Mutating a minibinder against a cytochrome b5 heme-binding domain

The binder covers a surface of helices and loops where aromatic side chains and a methionine lie among lysines and acidic residues. That surface belongs to the target, a cytochrome b5 heme-binding domain-containing protein from Glycine subgen. Soja, and the 93-residue minibinder meets it mainly with helices 2 and 3. All structures and binding outcomes here are computed, not measured.

Target sequence: MVASCVKGGGHVYDVSIEKSFYSLGGPYAMFAGKDASRALAKMSKNDDDISPSLDDLSDKEIDILNDWENKFQAKYPVVARVLN

Starting binder: SHLSKKEQKKVIKAAKEMKKEVKKEYKSLSKKEKKEEEIDFRMLVNLLELMQEEPNNAFQRAEFAAGMFAQDVDIKVVNVFLKAYKNKLLPLQ

The predicted pose of the binder on its target:
């Protein structure tokens, strides 16, 4: 297995073109293979925010997530959607 | 990280000053540049507003932003952020 994936906002992204960021030892390795929706919305690296939960997010935090989703979709292939 | 109330007030003030600088830089852009950079500047302003709302997390958010913006945000906006960060926030750490 070579591809690195990050989940956000209901989409699964192949982030392999940024291996240095998301691979083991990289500054965002904690997001690899995880749902980063909450972390992106809150701009947070806290372990408690590495989560699909959008509970209690403000309108601003939802807008932030939408902006990150737009950035990821422009840069990374979407390889799946998260249903449910 | 846990910040004293005095440290939190300094971080909030720094974030407000950084936000003023960022908005000033955005206003100085041409109409074409504003259209191209609008989303990236909005993301930076939102970061700084979160720092005001949750000052205990400000330095962790700055670390998040430095890496994530560098890979996903226009270099001109990253440079505005880095200049403001170095001048206003970093000295408080």

Each step mutates the baseline, the best design so far. Target residues are labelled as such, and all others are the binder's.

1. I39L+E54T leaves predicted affinity about the same. On helix 2, L39 still rests on target D67 and also reaches target K71. In the following loop, T54 removes a negative charge near target E61 but makes no lasting contact. The starting design remains the baseline.

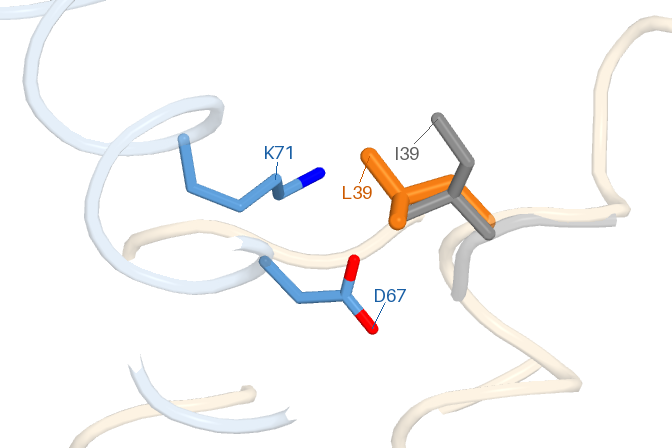
I39L is shown with the old side chain in gray, the new one in orange, and target D67 and K71 in blue. Throughout, dashed lines are the polar contacts of just the one model drawn; the text counts only contacts that most of the models share.

2. R42Y+F64V gives a predicted loss. On helix 3, F64 lies against target F31, M43, S44, K45 and W68; the smaller valine misses both rings and drops a backbone hydrogen bond to target Y28. Y42 gives up the salt bridge to target D67, so either mutation could be responsible.

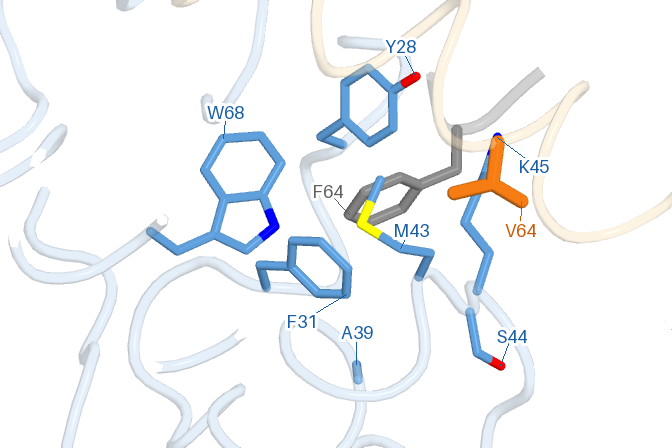
F64V is shown among target Y28, F31, M43 and W68.

3. L47P+E49T+R61A is expected to reduce affinity sharply. P47 still touches target M43, but proline lacks a backbone amide hydrogen and may distort helix 2. T49 also loses the salt bridge to target K60, and A61 the hydrogen bond to the backbone of target K42.

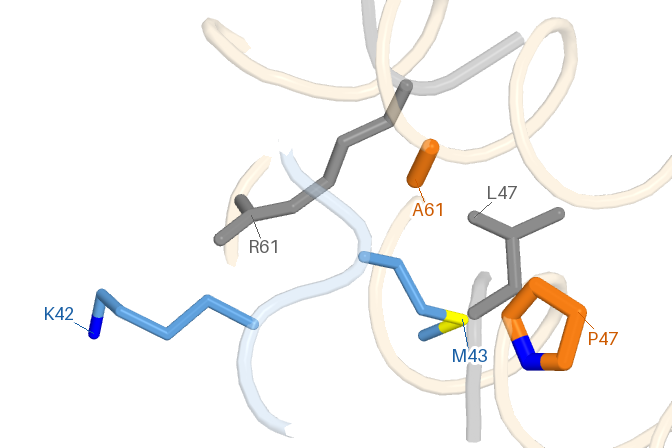
R61A and L47P appear with target K42 and M43.

4. E49W+G67L makes little predicted difference. W49 stays against target K60 without a salt bridge, and L50 and E53 lose their contacts with that lysine. On helix 3, L67 adds packing against target P27 and Y28, which may offset those losses.

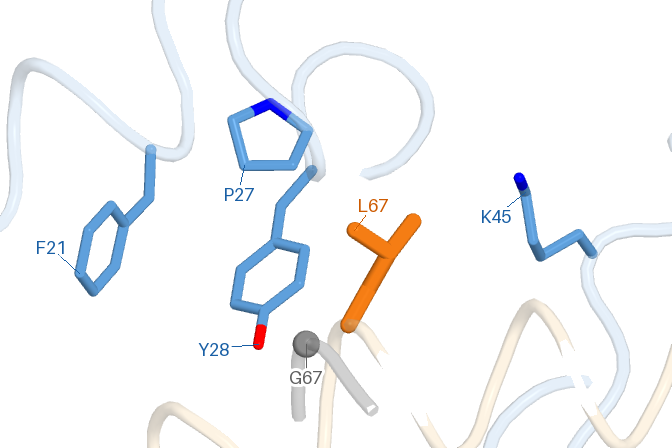
G67L is drawn with target F21, P27 and Y28.

5. L47K+L50I+E54K brings a large predicted loss. The binder cannot be placed reliably, so its new contacts are unknown. In the baseline, L47 meets target M43 and L50 meets target K60 and I64; adding a charge to this nonpolar stretch of helix 2 is one plausible cost.

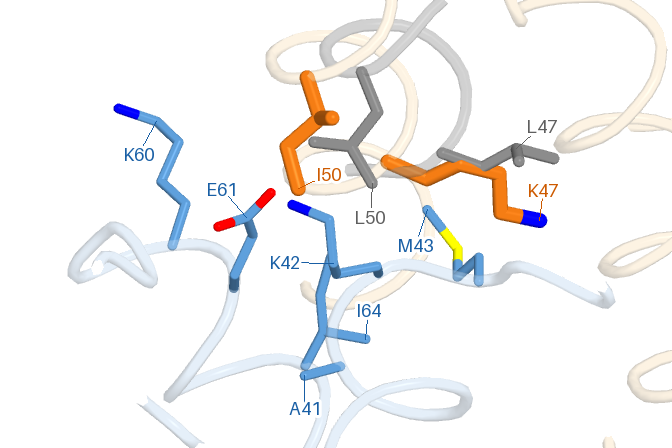
L50I and L47K are shown with target M43, K60 and I64.

6. D40Q+M43Y+E54Y is expected to reduce affinity greatly, and no dependable binding mode emerges. Glutamine cannot reproduce the salt bridge from D40 to target K71. A rigid tyrosine may also fit poorly where the binder's flexible M43 settles against target D67, W68 and K71.

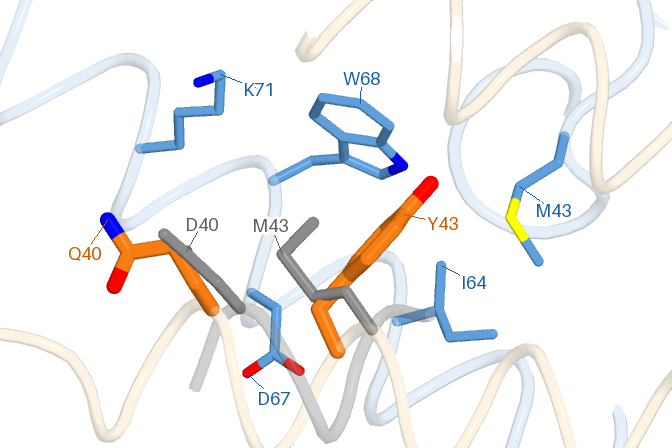
M43Y and D40Q appear with target D67, W68 and K71.

7. With R61M+E63P, predicted affinity is essentially unchanged. The binder shifts, and M61 exchanges arginine's hydrogen bond and charge repulsion at target K42 for packing on target Y28, F31, M43, S44 and K45. P63 only grazes the surface. E49 and L50 no longer lean on target K60, perhaps cancelling the added packing.

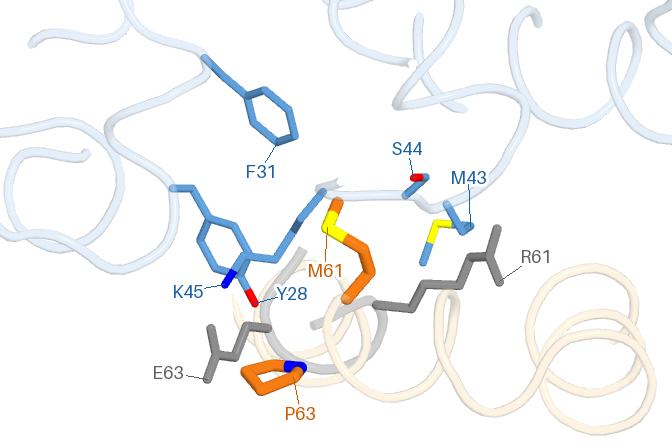
R61M and E63P are shown with target Y28, F31 and M43, the old binder superimposed on the new pose.

8. I39T+E49K is predicted to be neutral. T39 keeps the contact with target D67, while K49 lies along target K60 without the salt bridge. Tolerance of this charge reversal suggests that the bridge contributes little.

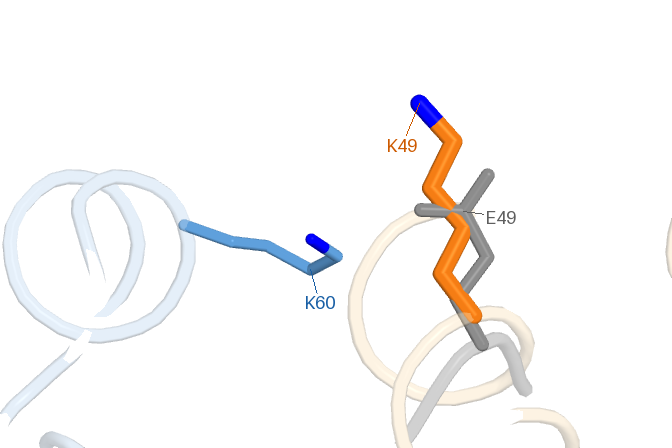
E49K is drawn beside target K60.

9. A predicted loss follows L50V+Q60R+F64Y. Y64 retains target S44 and K45 but leaves target Y28, F31, M43 and W68, possibly because its hydroxyl is hard to bury. V50 also loses target I64, and R60 lacks the hydrogen bond to target N46.

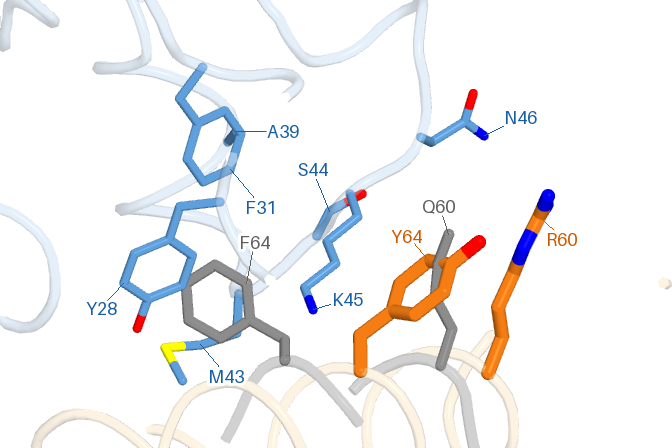
F64Y and Q60R appear with target F31, M43, S44, K45 and N46.

10. L47M+E49R+F64V produces a large predicted loss. The binder shifts, and V64 again misses target F31 and W68. M47 keeps target M43, while R49 puts a positive charge near target K60. Lysine was tolerated at 49 in step 8, so charge alone seems an unlikely explanation.

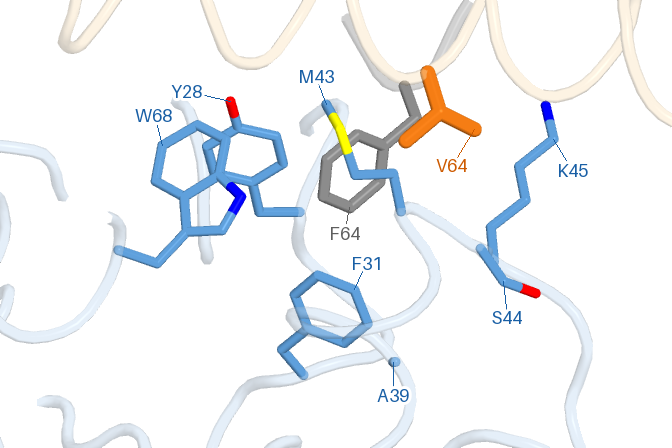
F64V is shown with target F31, M43, K45 and W68.

11. M43H+E54Q+F64L is expected to reduce affinity substantially. L64 is nonpolar but still fails to reach target F31 and W68, and H43 loses target K71. Q54 replaces repulsion with a hydrogen bond to target E61, apparently too little to compensate.

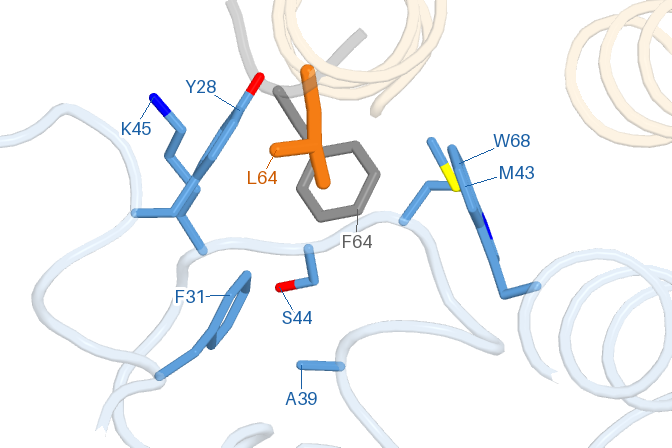
F64L is drawn among target Y28, F31, M43 and W68.

12. I39T+Q71L gives a predicted gain and becomes the baseline. At the end of helix 3, L71 stays on target F21 and sheds glutamine's hydrogen bonds to target K75 and Y76. T39 keeps target D67, and F64 gains packing on target Y28. Leucine may suit the aromatic neighbour better, since it costs less to remove from water, but neither mutation is tested alone.

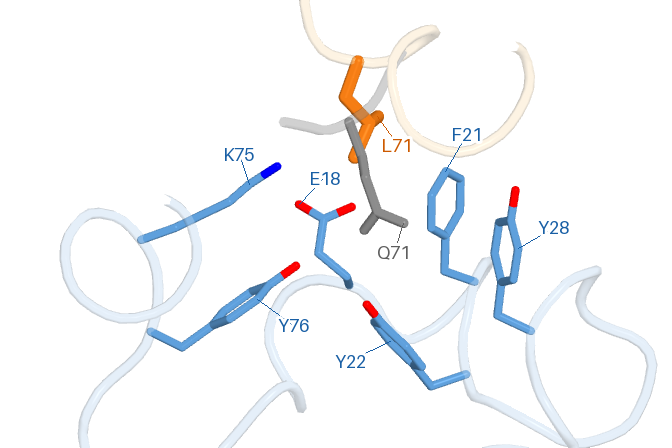
Q71L appears with target F21, K75 and Y76.

13. For E53D+G67V+M68W, the predicted loss is large. D53 preserves the salt bridge to target K60, and V67 touches target P27. The binder's new W68 keeps target Y28 and W68 but trades target F72 for target K71, suggesting that its broad ring fits this aromatic patch less well than methionine.

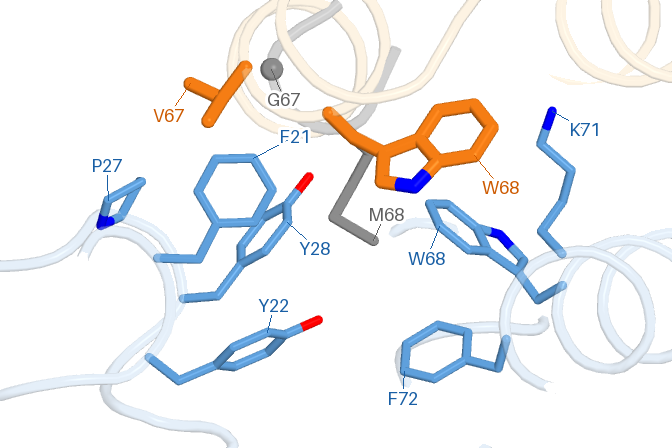
M68W and G67V are shown with target P27, Y28, W68, K71 and F72.

14. E7K+A14V+E49D is expected to enhance affinity, and all three mutations join the baseline. K7 and V14 sit on helix 1 with no persistent target contact, while D49 touches target K60 without glutamate's salt bridge. The contacts do not explain the gain.

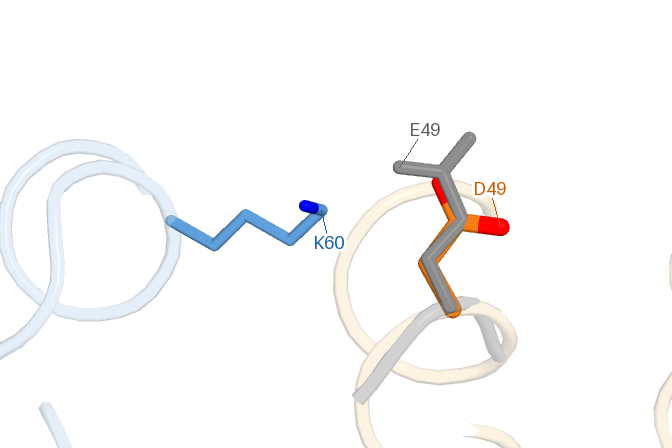
E49D is drawn beside target K60.

15. D40W+M43Y causes a large predicted loss, and the binder's position becomes uncertain. As in step 6, the acid facing target K71 disappears together with the methionine against target W68. Two bulky rings may crowd this target helix, though their effects cannot be separated.

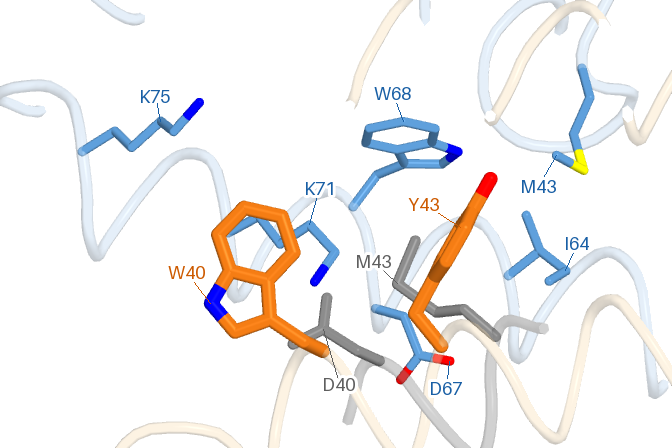
M43Y and D40W appear with target D67, W68 and K71.

16. M43T+L47F+L50V is expected to reduce affinity markedly. T43 hydrogen-bonds to target D67 but loses methionine's packing on target W68 and K71. F47 still meets target M43, whereas V50 only brushes target K60 and E61. The shorter side chains probably leave helix 2 less well seated.

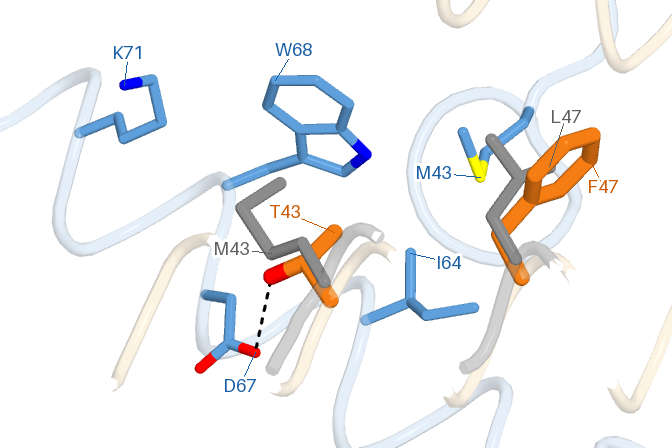
M43T and L47F are shown with target M43, D67, W68 and K71.

17. Q60L+M68Y+F69L results in a large predicted loss, with no trustworthy placement of the binder. In the baseline, Q60 hydrogen-bonds to target S44, M68 nestles among target F21, Y28, W68 and F72, and F69 covers target W68 and K71. Leucine's side chain cannot make that hydrogen bond, and reshaping the other two may spoil the fit of helix 3.

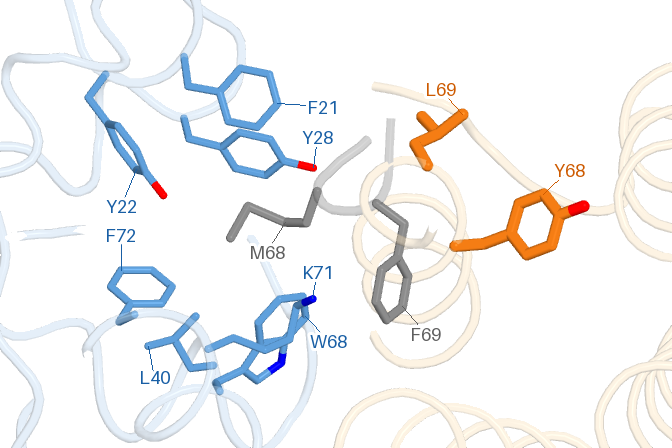
M68Y and F69L appear with target F21, Y28, W68 and F72, the variant superimposed on the earlier design's pose.

18. Q60S+A65D is expected to reduce affinity steeply. The shorter S60 loses the hydrogen bond to target S44, and D65 puts a carboxylate where alanine met the nonpolar target M43, probably an unfavorable place for charge. New salt bridges from D49 to target K60 and from E63 to target K45 do not rescue the design.

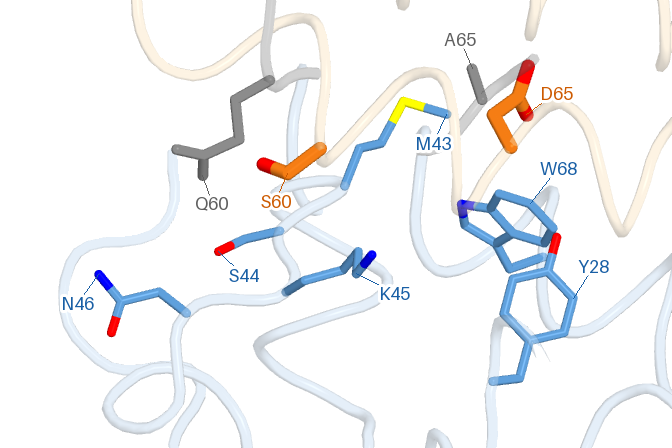
Q60S and A65D are drawn with target M43, S44 and K45.

The best design overall is the baseline from step 14. It carries E7K+A14V+I39T+E49D+Q71L, has a confidently modelled interface, and shows a large predicted gain over the start.

Final binder: SHLSKKKQKKVIKVAKEMKKEVKKEYKSLSKKEKKEEETDFRMLVNLLDLMQEEPNNAFQRAEFAAGMFALDVDIKVVNVFLKAYKNKLLPLQ

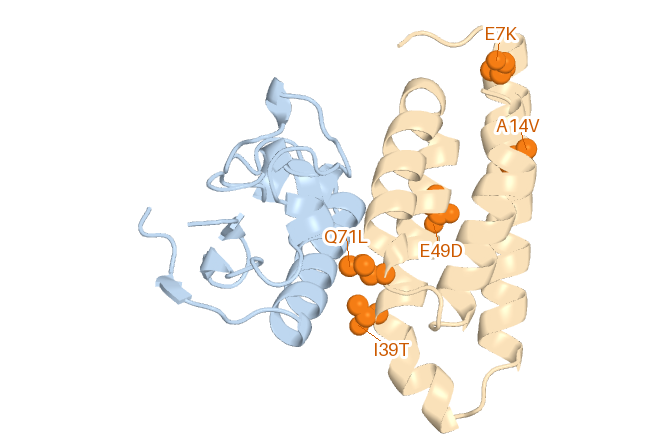
The final complex is shown with the target in pale blue, the binder in pale orange, and side chains that differ from the start as orange spheres.

The predictions favor a closely fitted nonpolar core against target M43 and the aromatic target residues F21, Y28, F31, W68 and F72. Helix 3 supplies phenylalanines at 64 and 69, a small alanine at 65, a flexible methionine at 68 and leucine at 71. Helix 2 adds methionine at 43 and leucines at 47 and 50. Around that core, the favored design keeps D40 and D72 opposite target K71, R42 opposite target D67, E53 opposite target K60, and Q60 hydrogen-bonded to target S44. Positions 39 and 49 appear more permissive, and a salt bridge from 49 seems dispensable.

Because the mutations come in groups, what to avoid is an inference. Every variant replacing the binder's M43, F64 or M68 shows a predicted loss, as does every variant altering L47, L50 or Q60. The predictions argue against shrinking or enlarging the core side chains, placing charge against target M43 at 47 or 65, and giving up core packing for extra polar contacts at the edge.